Biochemist: How does a small protein grip a site made of strands and loops, where backbone groups need hydrogen bonds and greasy side chains lie among polar ones? Our target is a BIG2 domain-containing protein from Clostridium, and the binder is an 88-residue minibinder.

The target: MDISFYSGDSRNLVISVTDENNNAINLNSATIKWVLIDNKDSAILSKEVGNGIKITNPTSGQFTISVLAQDTKNLEGNYKHMARVTTSSGESSIVLTGSINIMKSLI

The starting binder: MSLSKPPFYFIYDEQDGPVSFGASNQLKKIAEEAGGEYTPEELVDEFFEQLEENGVLLPKDKKQRKRLKKELRKEAKKAIKEEKKKRQ

Here is the predicted structure of the unmutated complex.
Amino acid sequence: MDISFYSGDSRNLVISVTDENNNAINLNSATIKWVLIDNKDSAILSKEVGNGIKITNPTSGQFTISVLAQDTKNLEGNYKHMARVTTSSGESSIVLTGSINIMKSLI
Amino acid sequence: MSLSKPPFYFIYDEQDGPVSFGASNQLKKIAEEAGGEYTPEELVDEFFEQLEENGVLLPKDKKQRKRLKKELRKEAKKAIKEEKKKRQ
């Protein structure tokens, strides 16, 4: 189940994270980094808490990535993306990996 | 909390609904505990109940929740099939 949208679309991606026992992970004071990765494994778009990421419900393990129209208006094709959470105690993990397909918008 | 194990996540776009998730380990665990006896719908309903009981916020929009359940049923079918295969 891959993400797909047109170049220049505005999207709010809401992510919920749990541990292995289905407990919400407390994201209070956590840092989060998200990257969009091209076919050369280069990060071509980065978001982080305070710049494109909001921890929208920290006790529920929920954060939101804002993908702006200008972020993707000149992009086309298949990309990878990842997010890393680092907790206040210093534990760090990739919590999300996936593919994004950006379709070329002619308008 | 432990980030050393694969976490569950789901992503939804507020406009288009659920678009990605990594719930397969949790669904496999529930299917195993039930001995493969759940239908896919029952397995997903149990999973949602566990998530809500444990503080996870699911999409509030009914259409998005229904779409998420539909996608999770596809993963639940795989988990049930694997569990039944182990028991033959």

Structural biologist: It has to repay each group for the water it displaces. All the structures and binding outcomes here are computed, not measured. Each round makes a replacement in the parent, the best binder so far, and is judged against it.

Biochemist: What happens with phenylalanine 8 to tryptophan?

Structural biologist: This loop residue lies against target Thr18 and pairs with its backbone. Predicted affinity falls. No reliable pose emerges, so excess bulk is only a guess at the cause.

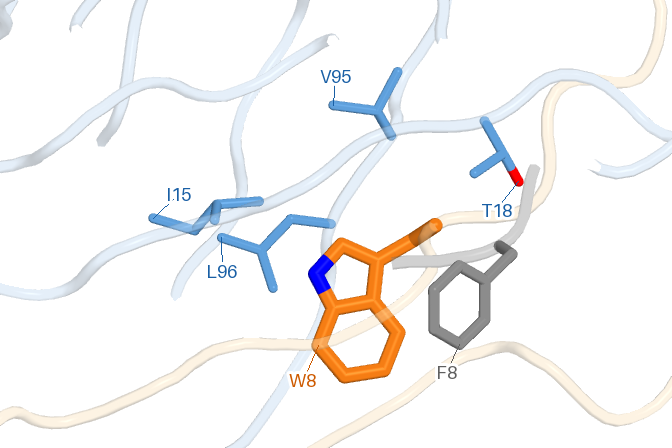
Phenylalanine 8 (gray) to tryptophan (orange), with target Ile15, Thr18, Val95 and Leu96 in blue. The close-ups each come from a single predicted structure, whose polar contacts are dashed; the text counts only contacts that most of the models share.

Biochemist: And aspartate 13 to proline?

Structural biologist: Asp13, in the binder's first strand, forms a salt bridge with target Arg11. Predicted binding hardly changes. Proline makes no lasting contact, and binder Asp16 also loses its bridge to that arginine, suggesting that these charge pairs add little.

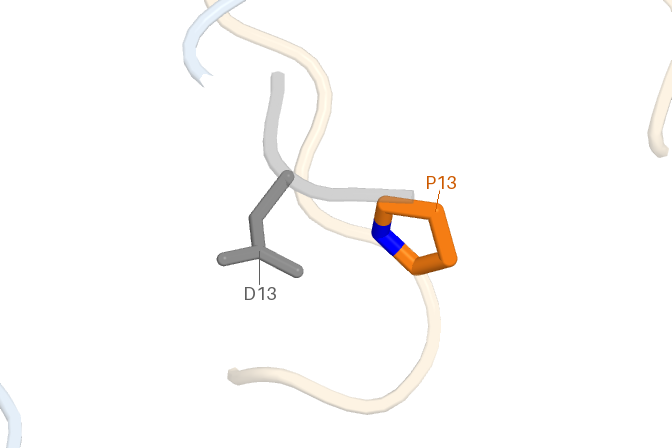
Aspartate 13 to proline, with the old binder overlaid on the new pose.

Biochemist: Glutamine 50 to glutamate?

Structural biologist: From the second helix, the glutamine hydrogen-bonds to target Asn22. Predicted affinity holds level. Glutamate keeps a bond and rests against the same residue, probably because either side chain can accept a hydrogen bond.

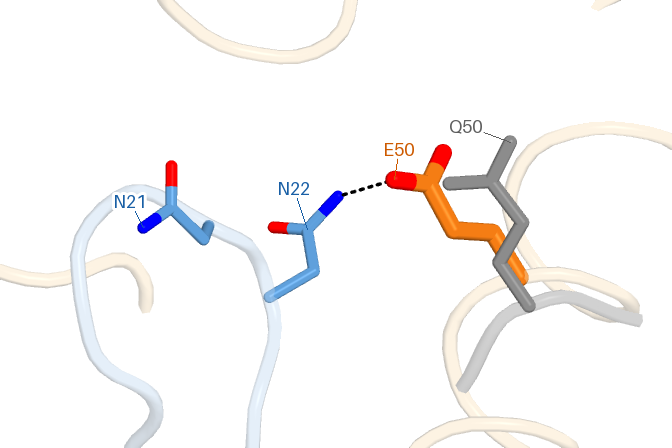
Glutamine 50 to glutamate, beside target Asn21 and Asn22.

Biochemist: What about aspartate 16 to glutamate?

Structural biologist: That loop aspartate pairs with target Arg11. The variant is about as good a predicted binder. The salt bridge survives, so the loop seems to accommodate the extra methylene.

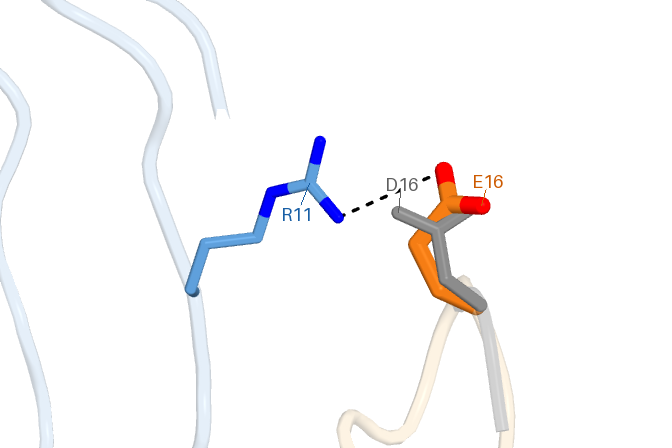
Aspartate 16 to glutamate, with target Arg11.

Biochemist: Lysine 5 to alanine?

Structural biologist: The lysine, in the opening loop, forms a salt bridge with target Glu20. Predicted affinity is essentially unchanged. Alanine only grazes target Ser93 and Ile94, while binder Tyr9 gains contact with target Val95. Perhaps the bridge barely repays the cost of desolvating its charges.

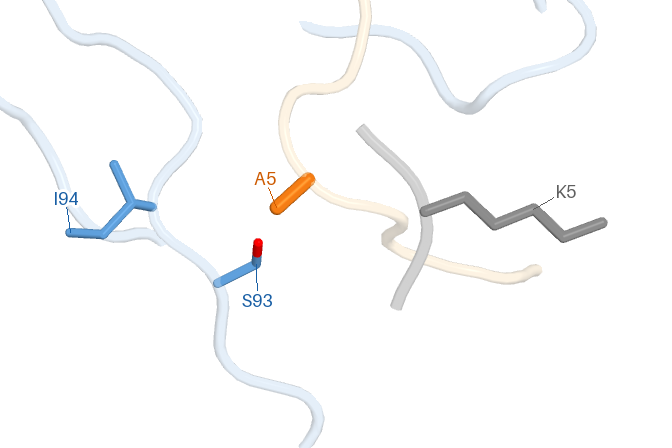
Lysine 5 to alanine near target Ser93 and Ile94, with the old binder overlaid on the new pose.

Biochemist: How does valine 56 to methionine fare?

Structural biologist: The valine sits in the loop after the second helix, against target Ala24. Methionine gives a poorer predicted binder. Its pose is too uncertain to read contacts from, though a long, flexible chain may fit less well than a compact one.

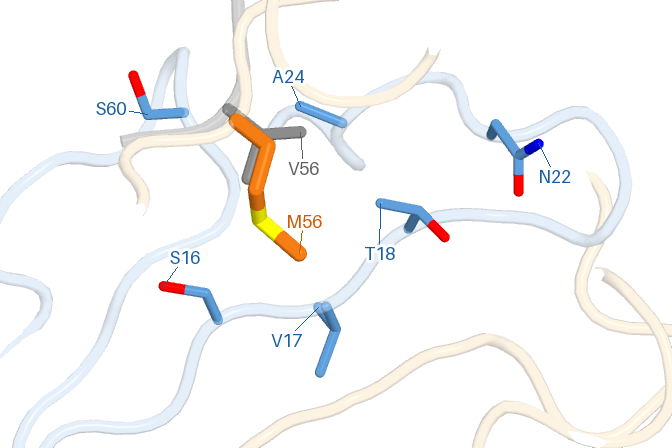
Valine 56 to methionine, with target Thr18, Asn22, Ala24 and Ser60.

Biochemist: Glutamine 26 to asparagine?

Structural biologist: This first-helix glutamine touches target Asn22. Predicted affinity stays about where it was. The shorter amide still reaches that residue and hydrogen-bonds to it, apparently an even trade. The starting design remains the parent.

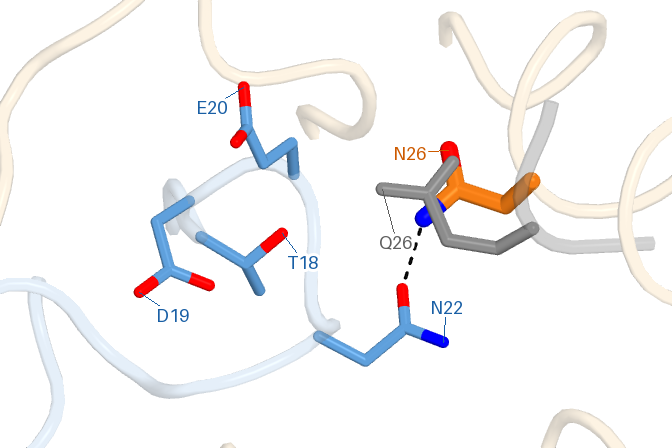
Glutamine 26 to asparagine, near target Thr18, Asp19, Glu20 and Asn22.

Biochemist: And phenylalanine 10 to leucine?

Structural biologist: In the first strand, it pairs backbone to backbone with target Ser16 and lays its ring on that serine. Predicted affinity rises, and this becomes the parent. Leucine keeps only the backbone bond. A small polar serine may be a poor partner for a large ring.

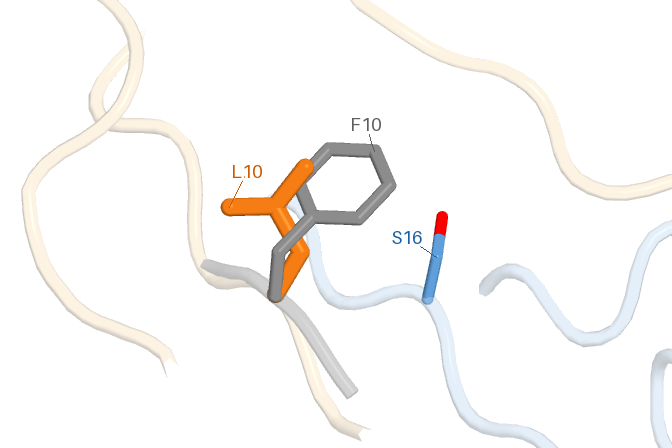
Phenylalanine 10 to leucine, opposite target Ser16.

Biochemist: Then leucine 10 to tryptophan?

Structural biologist: Leucine has just that backbone bond to target Ser16. The replacement makes a poorer predicted binder. Tryptophan keeps the bond and puts a ring back against the serine, which fits the idea that aromatic bulk is unhelpful here.

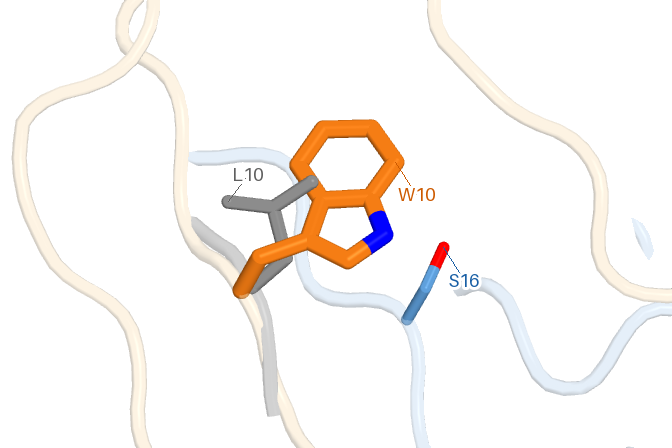
Leucine 10 to tryptophan, opposite target Ser16.

Biochemist: What about proline 18 to glutamine?

Structural biologist: The proline, in the second strand, only brushes target Met1. Predicted affinity rises sharply, and Gln18 joins Leu10 in the parent. Glutamine lies against target Ser4 and hydrogen-bonds to its backbone. Binder Asp13, Gln15 and Ser20 gain contacts with target Leu13, Arg11 and Met1, respectively, although binder Gln50 loses its bond to target Asn22. Proline cannot donate a hydrogen bond and constrains a strand, so glutamine plausibly both adds a bond and lets its neighbors settle.

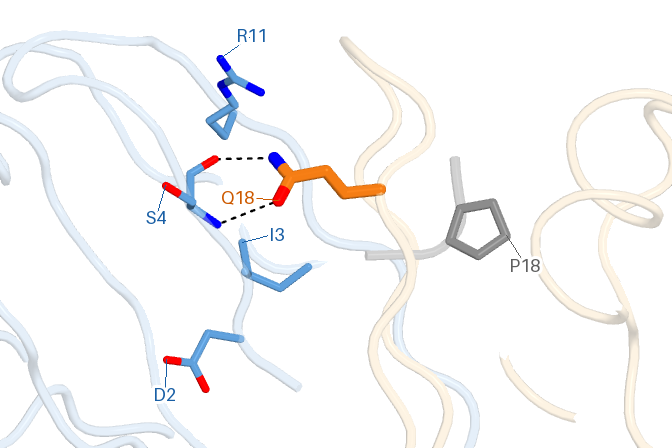
Proline 18 to glutamine near target Asp2, Ile3, Ser4 and Arg11, with the old binder overlaid on the new pose.

Biochemist: And glutamine 18 to tyrosine?

Structural biologist: Glutamine holds the backbone of target Ser4. With tyrosine, predicted affinity falls steeply. It contacts target Asp2 and Ile3 instead, bonding to their backbone, while binder Glu14 loses its hold on target Asn12. Where the hydrogen bond lands seems to matter, and the ring may displace neighboring contacts.

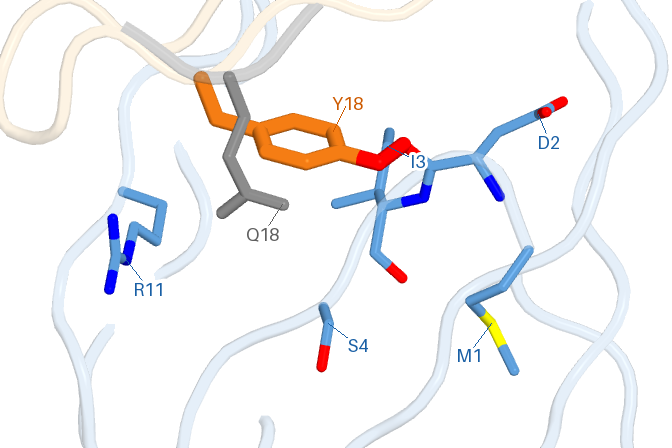
Glutamine 18 to tyrosine, with target Asp2, Ile3 and Ser4.

Biochemist: Leucine 3 to asparagine?

Structural biologist: This opening-loop leucine rests on target Ser92 and Ser93. There is no real shift in predicted binding. Asparagine finds no stable partner, so this end of the binder probably contributes little.

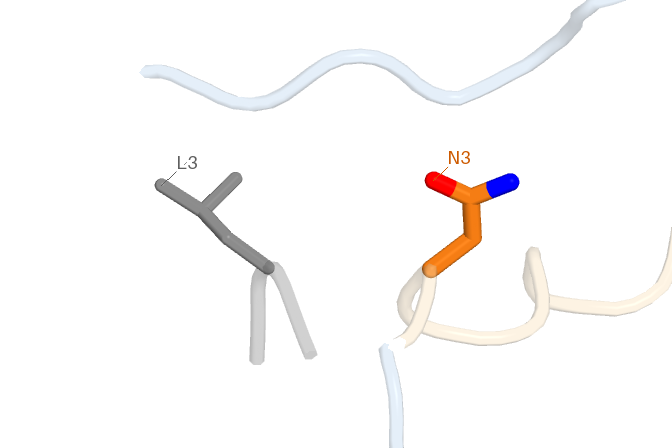
Leucine 3 to asparagine, with the old binder overlaid on the new pose.

Biochemist: What does phenylalanine 8 to asparagine do?

Structural biologist: In this parent, the ring covers target Thr18 while the backbone hydrogen-bonds to it. The result is a far poorer predicted binder. Asparagine retains the backbone pairing but loses the packing and a further bond to that threonine; binder Ser20 and Phe21 also let go of target Met1. Since tryptophan lost ground too, phenylalanine may offer a well-sized nonpolar surface.

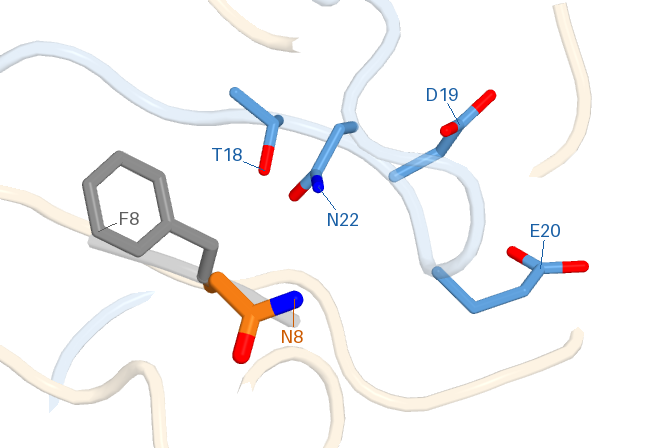
Phenylalanine 8 to asparagine, near target Thr18, Asp19, Glu20 and Asn22.

Biochemist: Phenylalanine 47 to leucine?

Structural biologist: This second-helix residue now scarcely reaches target Asn22. Leucine makes a better predicted binder and is carried into the parent. It has no persistent target contact, so the contacts don't explain the gain; packing within the binder might.

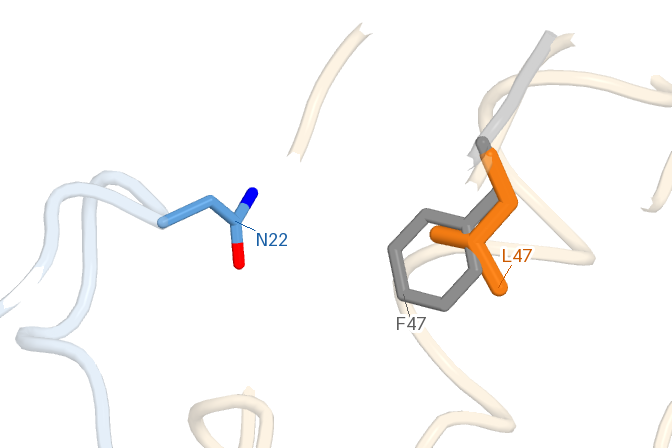
Phenylalanine 47 to leucine, with target Asn22.

Biochemist: How about tyrosine 12 to histidine?

Structural biologist: The tyrosine, in the first strand, pairs with the backbone of target Val14 and leans on that residue. Predicted affinity is much the same, so the parent stands. Histidine keeps only the backbone bond, which is probably the important part.

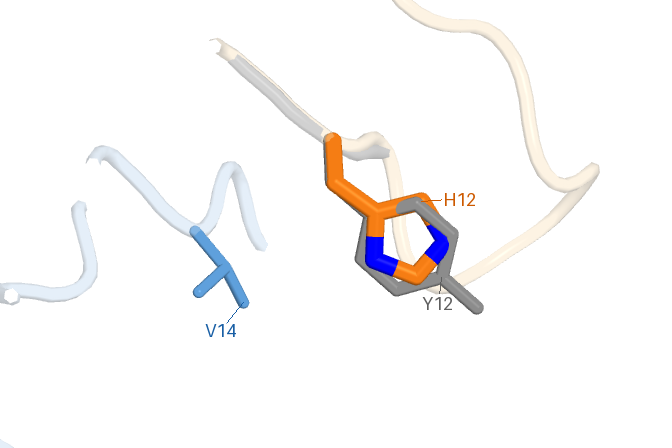
Tyrosine 12 to histidine, opposite target Val14.

Biochemist: Asparagine 54 to leucine?

Structural biologist: From the second helix, this asparagine touches target Asn22 and Asn23. Its side chain bonds to the backbone of target Asn22, and its backbone to that of target Ala24. Predicted affinity falls a long way. Leucine touches all three but makes neither bond, and binder Gln26 loses its bond to target Asn22. Nonpolar contact apparently cannot substitute for satisfying this loop's backbone.

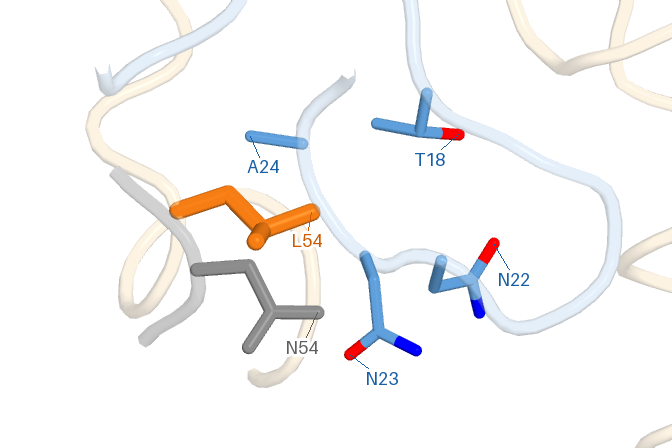
Asparagine 54 to leucine near target Asn22, Asn23 and Ala24, with the old binder overlaid on the new pose.

Biochemist: And leucine 10 to phenylalanine?

Structural biologist: The leucine still makes only its backbone bond to target Ser16. Restoring phenylalanine yields a much poorer predicted binder. The bond persists and the ring meets the serine again, but binder Ile11 loses contact with target Leu13. The ring may disturb the strand's fit, though the contacts hardly explain so large a fall.

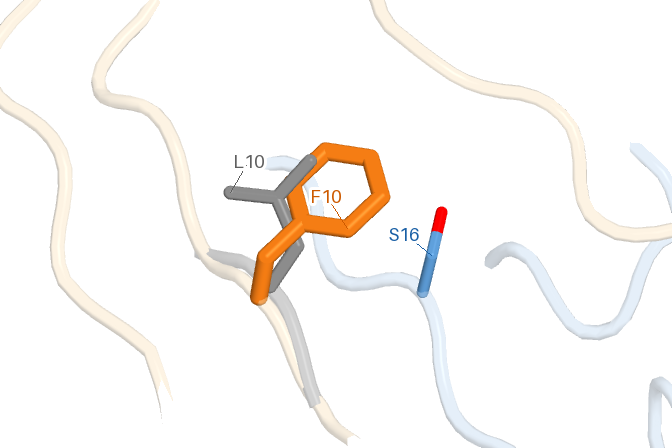
Leucine 10 to phenylalanine, opposite target Ser16.

Biochemist: Which design comes out best overall?

Structural biologist: The one combining phenylalanine 10 to leucine, proline 18 to glutamine and phenylalanine 47 to leucine. It is a far better predicted binder than the start, with a confidently modelled interface.

Its sequence: MSLSKPPFYLIYDEQDGQVSFGASNQLKKIAEEAGGEYTPEELVDELFEQLEENGVLLPKDKKQRKRLKKELRKEAKKAIKEEKKKRQ

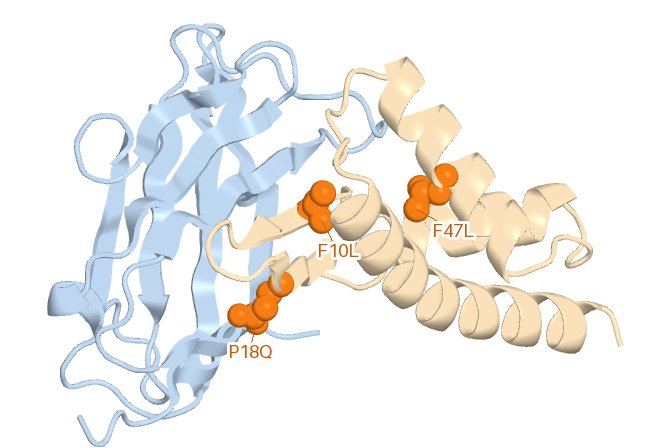
The final complex, with the target pale blue, the binder pale orange and the side chains that differ from the start as orange spheres.

Biochemist: So what does this target want from a binder?

Structural biologist: The predictions favor backbone pairing, with binder residues 8, 10, 12 and 14 running along target Thr18, Ser16, Val14 and Asn12. Between them, binder Tyr9 meets target Leu96, and binder Ile11 sits among target Ile3, Leu13, Ile15 and Leu96, though no round tests those hydrophobic contacts directly.

Among binder side chains, they favor phenylalanine at 8, leucine at 10 and 47, compact valine at 56, and amides that reach the target's backbone, Gln18 and Asn54. Individual salt bridges and the Leu3 side chain in the binder appear dispensable. They disfavor aromatic rings at 10, proline or tyrosine at 18, tryptophan or asparagine at 8, methionine at 56, and trading the amide at 54 for a greasy leucine.